Target, a metal-binding protein from Fusobacteriia: MKKNIDQLKKKRETKFEFTEALEDVLIEGAIVPKVDVDYSIELVEGEVIIRGEYTAFIKTSCVRCLEELEVKVSGEFFGDYKESKEYKEYIESLGKEAQVLDDMVEELVDGEVDISSLVRDYIILDMPQFPVCEPECDGLEELTKYRDSGIDSRWQKLLDLKN

Starting design, a 79-residue minibinder: MSEEERREIRKEYLRMLGELNENLHRAEREIEEEVREIAKNSKDPEEVERILKEKKEEYKREARKILKDIRIEYEKLMS

In silico complex, binder last:
Amino acid sequence: MKKNIDQLKKKRETKFEFTEALEDVLIEGAIVPKVDVDYSIELVEGEVIIRGEYTAFIKTSCVRCLEELEVKVSGEFFGDYKESKEYKEYIESLGKEAQVLDDMVEELVDGEVDISSLVRDYIILDMPQFPVCEPECDGLEELTKYRDSGIDSRWQKLLDLKN
Amino acid sequence: MSEEERREIRKEYLRMLGELNENLHRAEREIEEEVREIAKNSKDPEEVERILKEKKEEYKREARKILKDIRIEYEKLMS
Repeated sequence: MKKNIDQLKKKRETKFEFTEALEDVLIEGAIVPKVDVDYSIELVEGEVIIRGEYTAFIKTSCVRCLEELEVKVSGEFFGDYKESKEYKEYIESLGKEAQVLDDMVEELVDGEVDISSLVRDYIILDMPQFPVCEPECDGLEELTKYRDSGIDSRWQKLLDLKN
Repeated sequence: MSEEERREIRKEYLRMLGELNENLHRAEREIEEEVREIAKNSKDPEEVERILKEKKEEYKREARKILKDIRIEYEKLMS
């Protein structure tokens, strides 16, 4: 689902609200058939601010017994986009060091915002770490034997949340 | 690239996403615990709740930035 910002700019309003269903959202090799979203798009001179909430039901596997189960995942999402000119000015106004710490603003591409892509990222972040059957199953003894494997060095440098 | 190599790259990518998700949830739990202590002595509970929400939003936005970097690396390896 993409929203055309240039078309929204032609209207009198500066804040728009949407209630939609995103279909067939691809999340890293799995398809979530439907994601319900409620969000607003606010146009502020050269900037597009998106705030919303989503609800999805995701098929995953119980970590205790590996049986397939469906978990409800919901959360809030946020996007802050600058038009290309304003984005370049913003990046240039930041010191090189500050760009690493405070780069939460994105560039608006082709005058559009990809709502499905934005929401997908937040679903990935909100997924439960240890989905389990409810009521709790007995589990599989074999799973406790394979917890430790080394991290490939190509990836280790990317795992640095606030450090 | 062999099919086995593709499977290993995807497996590591998914593991990295899982670790990012775990790190985020840990950070959120830590701030919730800190806020619970502050709320015991707070004269303005609405301000405390606002700060908690803002901090969680900051953590989640930072995690999303890391997610995008991980995805870029995955796409390079799979190309």

The binder lay with two helices across a site centered on the target's helical Asp121 to Asp126 stretch. Binder helix 1 reached target Glu28, Gln129 and Trp155, while helix 2 ran from the strand carrying target Phe78 to Leu158. The site mixed hydrophobic side chains with acidic ones. Every structure and effect described here came from a predictive model rather than from measurement.

The first mutant, R10W, replaced a helix 1 arginine that had no consistent contact with the target. Predicted affinity rose, and this became the working design. Trp10 lay against the target loop at Glu28 and Gly29, where its broad ring probably covered surface that the flexible arginine had left open. Elsewhere, binder His25 and Lys65 gained hydrogen bonds to target Gln129 and the Asp102 backbone, respectively.

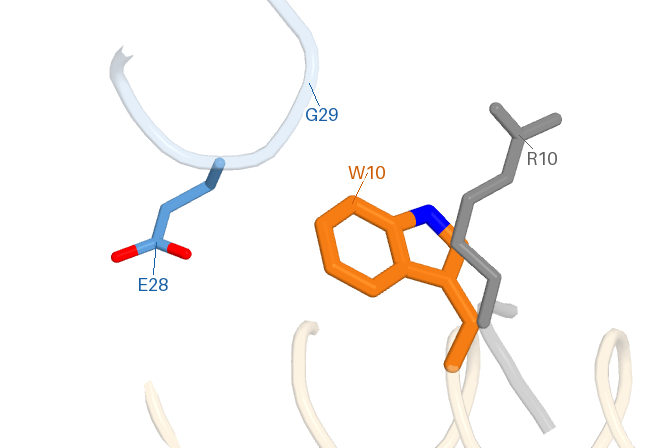
R10W beside target Glu28 and Gly29, with the old side chain in gray, the new one in orange and target residues in blue. The close-ups each come from a single predicted structure, whose polar contacts are dashed; the text follows the consensus of the predictions, so the two can differ.

L67Y altered a helix 2 leucine that rested against target Asp121 and Ile124. The mutant was a far poorer predicted binder and was dropped. Tyr67 kept both contacts and added a hydrogen bond to target Glu28, but binder Leu24 lost target Leu125, and the hydrogen bond from binder Lys65 disappeared. The larger ring may have crowded the center of the interface and disturbed neighboring contacts.

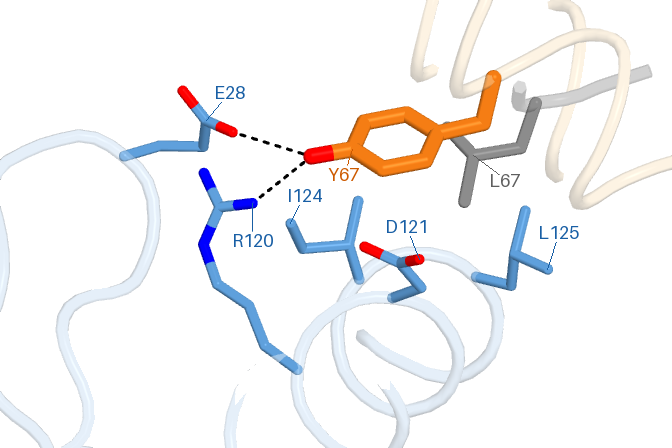
L67Y with target Glu28, Asp121, Ile124 and Leu125.

R15I/E62Y changed Arg15 in helix 1, which had no stable partner, and Glu62 in helix 2, which touched target Met104. Computed binding stayed about level, and neither swap was kept. Ile15 grazed target Ile151 and Tyr62 lay on target Leu161, while binder His25 and Lys65 lost hydrogen bonds. The gains and losses may have canceled.

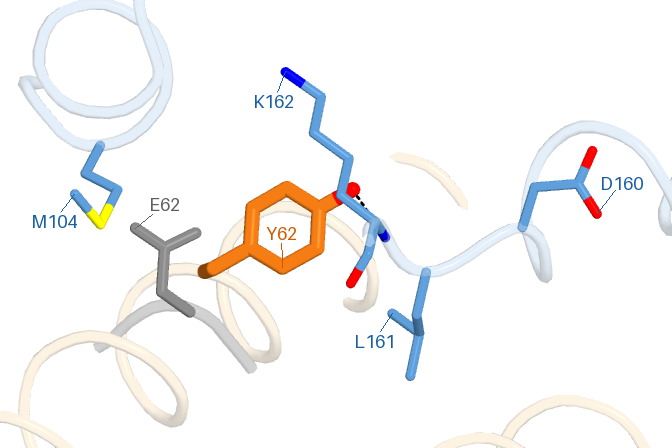
E62Y with target Met104, Leu161 and Lys162.

E58Q/R64E combined two helix 2 swaps. Glu58 had only brushed target Met104, whereas Arg64 formed salt bridges with target Glu106 and Asp121 and lay against Leu118 and Tyr122. Predicted affinity fell sharply, and the pair was discarded. The model could not place this binder reliably, so its new contacts were unknown. Putting a negative charge between target carboxylates was the likelier cause, although neither swap was tested alone.

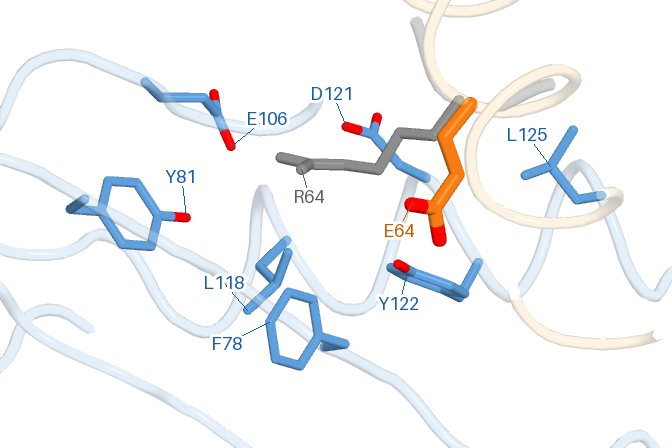
R64E laid onto the earlier design's pose, near target Glu106, Asp121 and Tyr122.

In E12D/E57M, the helix 1 residue Glu12 had lightly touched target Trp155, and Glu57 in helix 2 had sat near the like-charged target Glu76. This mutant outperformed the working design in silico and replaced it. Asp12 held no lasting contact, while Met57 lay along target strand residues Glu76, Phe77 and Phe78. Exchanging charge repulsion for nonpolar packing plausibly explained the gain, though the two swaps were not separated. The hydrogen bonds that had appeared with R10W were lost, suggesting that they were dispensable.

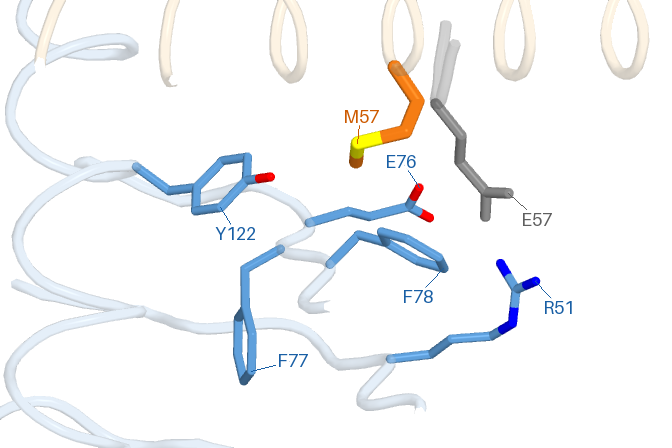
E57M with target Glu76, Phe77 and Phe78.

The working design now carried R10W/E12D/E57M. Y59F removed the hydroxyl from a helix 2 tyrosine that made no persistent target contact. Predicted affinity was essentially unchanged, and Tyr59 stayed. Phe59 also found no partner, although the pose shifted and binder His25 met target Gln129. The hydroxyl apparently contributed little.

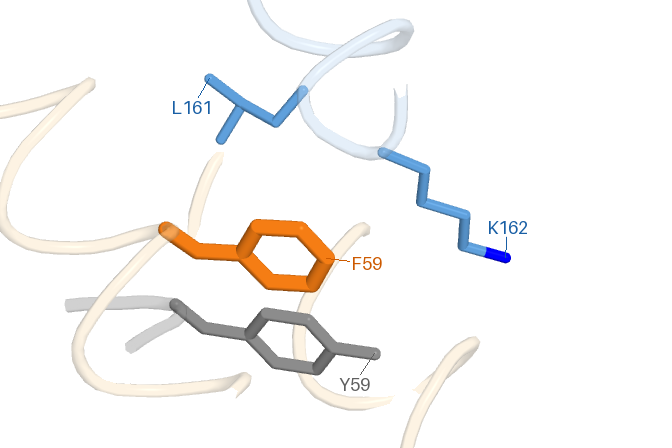
Y59F near target Leu161 and Lys162.

K68R exchanged a helix 2 lysine that formed a salt bridge with target Glu106. The swap was computed to be neutral and was not adopted. Arg68 preserved the bridge and added some packing against the same glutamate, so either positive side chain seemed adequate.

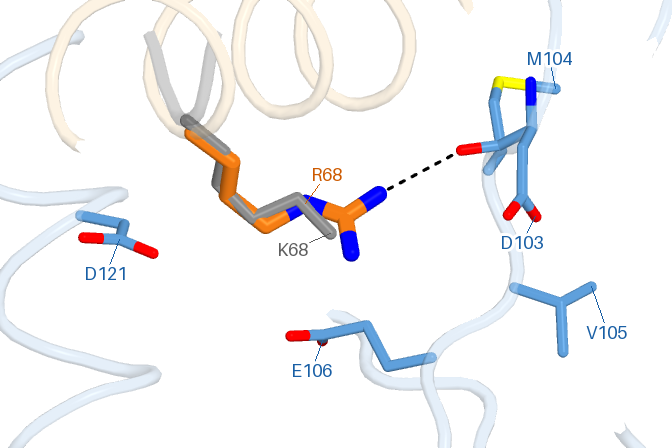
K68R with target Asp103, Glu106 and Asp121.

E19R reversed the charge of a helix 1 glutamate lying against target Leu159. The mutant performed comparably in silico and was set aside. Arg19 touched target Ile151 as well as Leu159, and binder Asn23 gained a hydrogen bond to the Leu159 backbone. These additions brought no evident benefit, and the contacts did not show why.

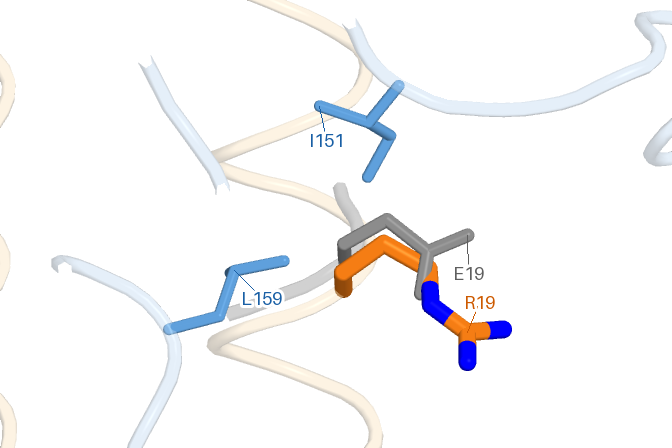
E19R with target Ile151 and Leu159.

A27I enlarged a helix 1 alanine in marginal contact with target Leu161. Computed binding hardly moved, so the alanine remained. Ile27 made no sustained contact, suggesting that the extra bulk found nothing to fill.

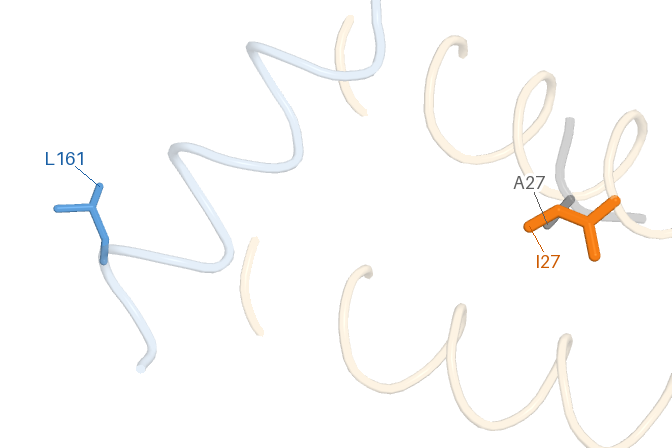
A27I near target Leu161.

L17I moved the branch point of a helix 1 leucine that leaned on target Glu28. The result was an equivalent predicted binder, which was not retained. Ile17 left Glu28 and just reached target Ile124, while binder Lys65 gained a hydrogen bond to the target Leu101 backbone. The exact shape of this aliphatic side chain seemed to matter little.

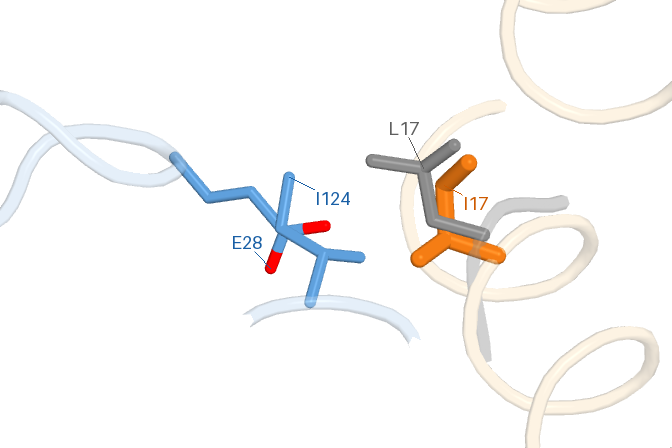
L17I with target Glu28 and Ile124.

E19R/E62L replaced the glutamates that touched target Leu159 and Met104, respectively. Predicted affinity held steady, and the working design stood. Arg19 had no regular partner this time, Leu62 only skimmed Met104, and binder Arg61 lost its contact with that methionine. These contacts probably carried little weight.

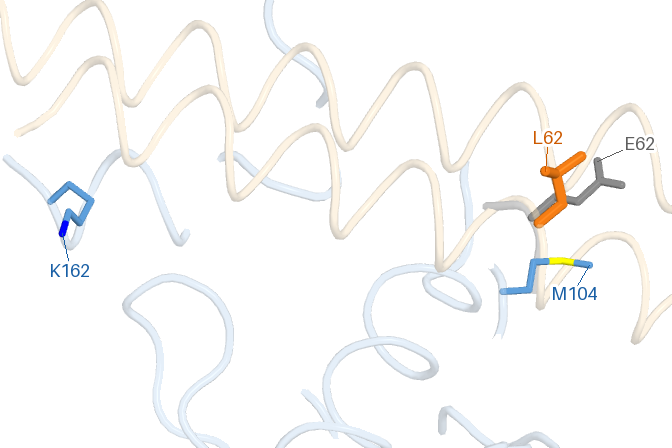
E62L with target Met104 and Lys162.

R15S shortened a helix 1 arginine that, in the current working design, grazed target Gly150 and Ile151. The swap made no appreciable difference to computed binding and was left out. Ser15 was out of steady contact and the pose shifted, consistent with a peripheral role for this position.

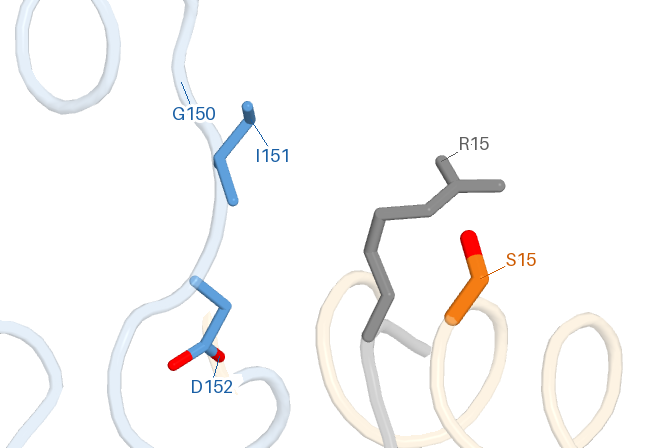
R15S near target Gly150, Ile151 and Asp152.

E19D kept the charge of the glutamate beside target Leu159 but shortened its reach. In silico, the mutant matched the working design without displacing it. Asp19 lost the contact, the pose moved, and binder Ile66 came away from target Leu158. Together with the arginine mutants, this implied that position 19 depended little on charge or length.

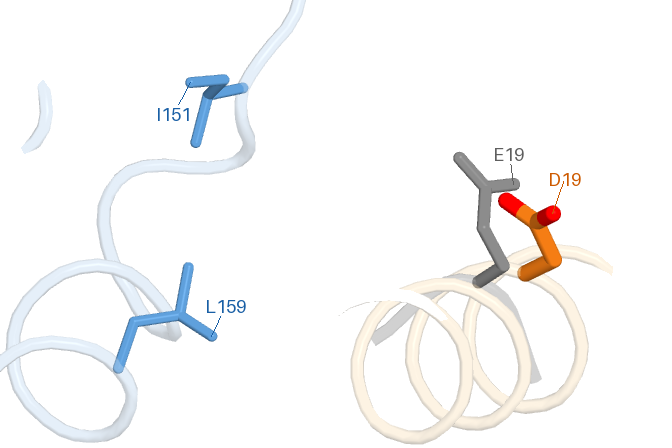
E19D with target Ile151 and Leu159.

K60Q/E73D altered helix 2 at two points. Lys60 had lain on target Tyr122 and formed a salt bridge with Asp126, while Glu73 had faintly touched target Trp155. Computed binding went down, and the pair was rejected. Gln60 kept the Tyr122 contact but offered Asp126 only a neutral hydrogen bond, and Asp73 had no stable partner. New contacts by binder Glu19, His25 and Tyr59 did not compensate. Loss of the salt bridge was the more likely reason, but E73D could also have contributed.

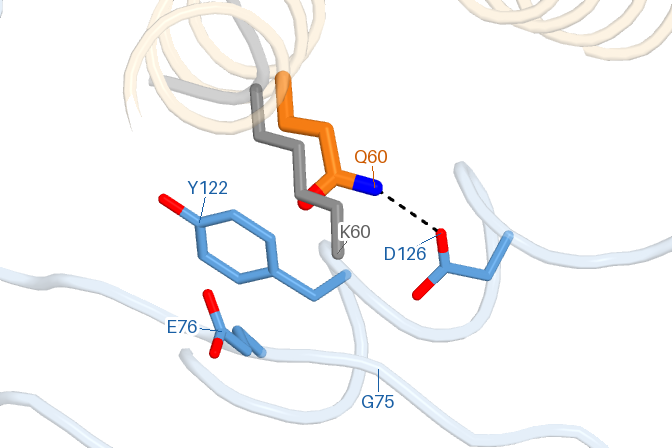
K60Q with target Tyr122 and Asp126.

E62L/K68R paired swaps at the glutamate touching target Met104 and the lysine bridging to target Glu106. The combination was computed to be neither favorable nor unfavorable, and it was not carried forward. Leu62 lay against target Leu161, and Arg68 again maintained the salt bridge. Position 62 appeared to trade one hydrophobic neighbor for another with little consequence.

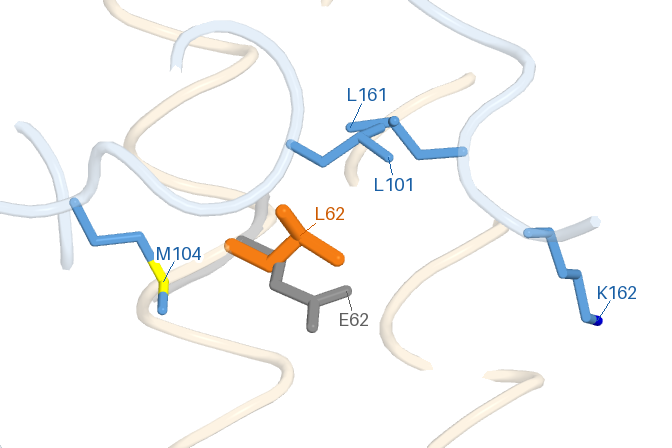
E62L with target Met104, Leu161 and Lys162.

E19R/E58L changed Glu19, next to target Leu159, and Glu58, which had no consistent contact. Predicted affinity remained similar, and both glutamates stayed. Arg19 now formed a salt bridge with target Asp148, binder Arg29 made a hydrogen bond to target Gln129, and Leu58 remained unengaged. Arg19 had behaved differently in each mutant containing it, suggesting a mobile side chain with no strongly preferred partner.

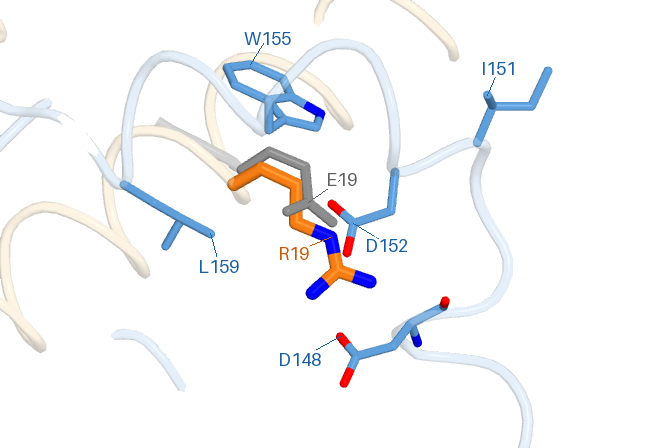
E19R with target Asp148, Ile151 and Leu159.

A27V placed a small branched residue where alanine had grazed target Leu161. The mutant was about as good a predicted binder and was not taken up. Val27 brushed target Leu159, and binder Glu30 gained a salt bridge with target Lys162, while binder His25 traded its hydrogen bond to the target Leu125 backbone for packing on Asp126 and Gln129. Like isoleucine, valine seemed to find no pocket here.

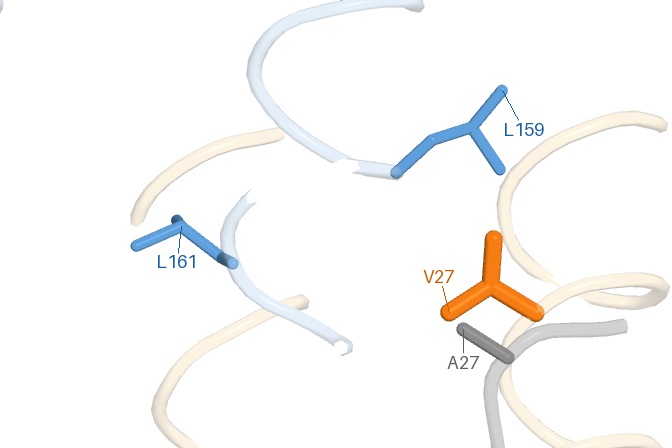
A27V with target Leu159 and Leu161.

M16E/I38A replaced two helix 1 residues: Met16, which rested on target Trp155 and Leu159, and Ile38, which had no regular target contact. Computed binding showed no clear change, and the pair was not kept. Glu16 formed a salt bridge with target Arg154, perhaps offsetting the lost hydrophobic packing, while Ala38 stayed out of contact.

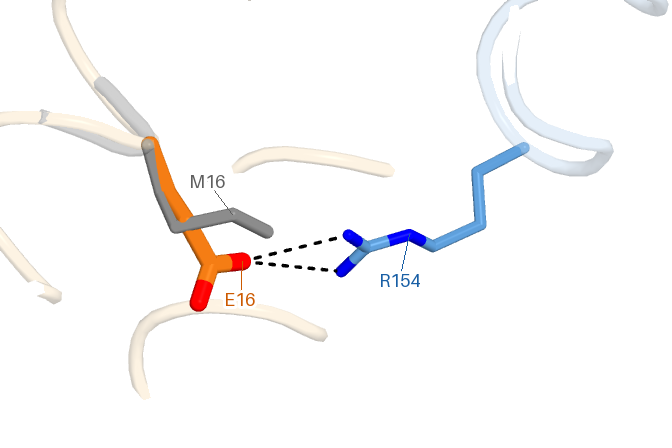
M16E near target Arg154, with the old binder laid onto the new pose.

The best design overall was R10W/E12D/E57M, which outperformed the starting design in silico and had a confidently predicted interface.

Final sequence: MSEEERREIWKDYLRMLGELNENLHRAEREIEEEVREIAKNSKDPEEVERILKEKKMEYKREARKILKDIRIEYEKLMS

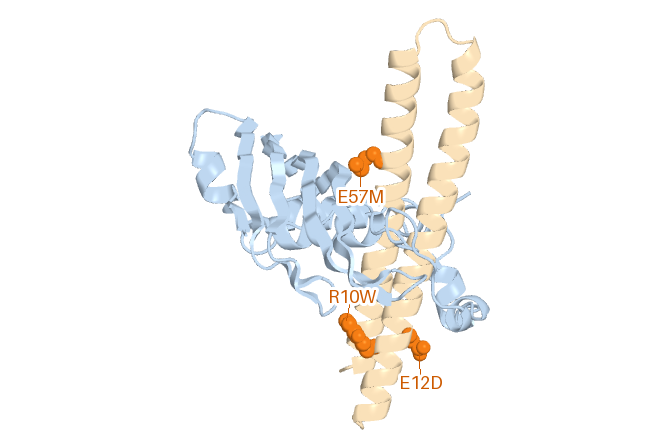
The final complex, with the target in pale blue, the binder in pale orange and side chains that differ from the start as orange spheres.

Taken together, the predictions favored a binder with a closely fitting aliphatic center flanked by positive charges. Binder Leu20, Leu24, Ala63 and Leu67 gathered around target Leu125, and Asn21 made hydrogen bonds to the adjacent target backbone, although only Leu67 among these was varied. On helix 2, Lys60 paired with target Asp126, Arg64 with Glu106 and Asp121, Lys68 with Glu106, and Arg71 with Glu28 and Asp121. Arginine served as well as lysine at position 68.

The predicted gains came at the margins, from a large aromatic residue at binder position 10 against the target Glu28 loop and, probably, from methionine in place of an acid at position 57 beside target Glu76 to Phe78. Binder positions 15, 17, 19, 27, 59 and 62 tolerated the swaps tried without benefiting from them. The predictions argued against a bulky tyrosine at position 67 and, on the evidence of double mutants, against reversing the charge at 64 or removing it at 60.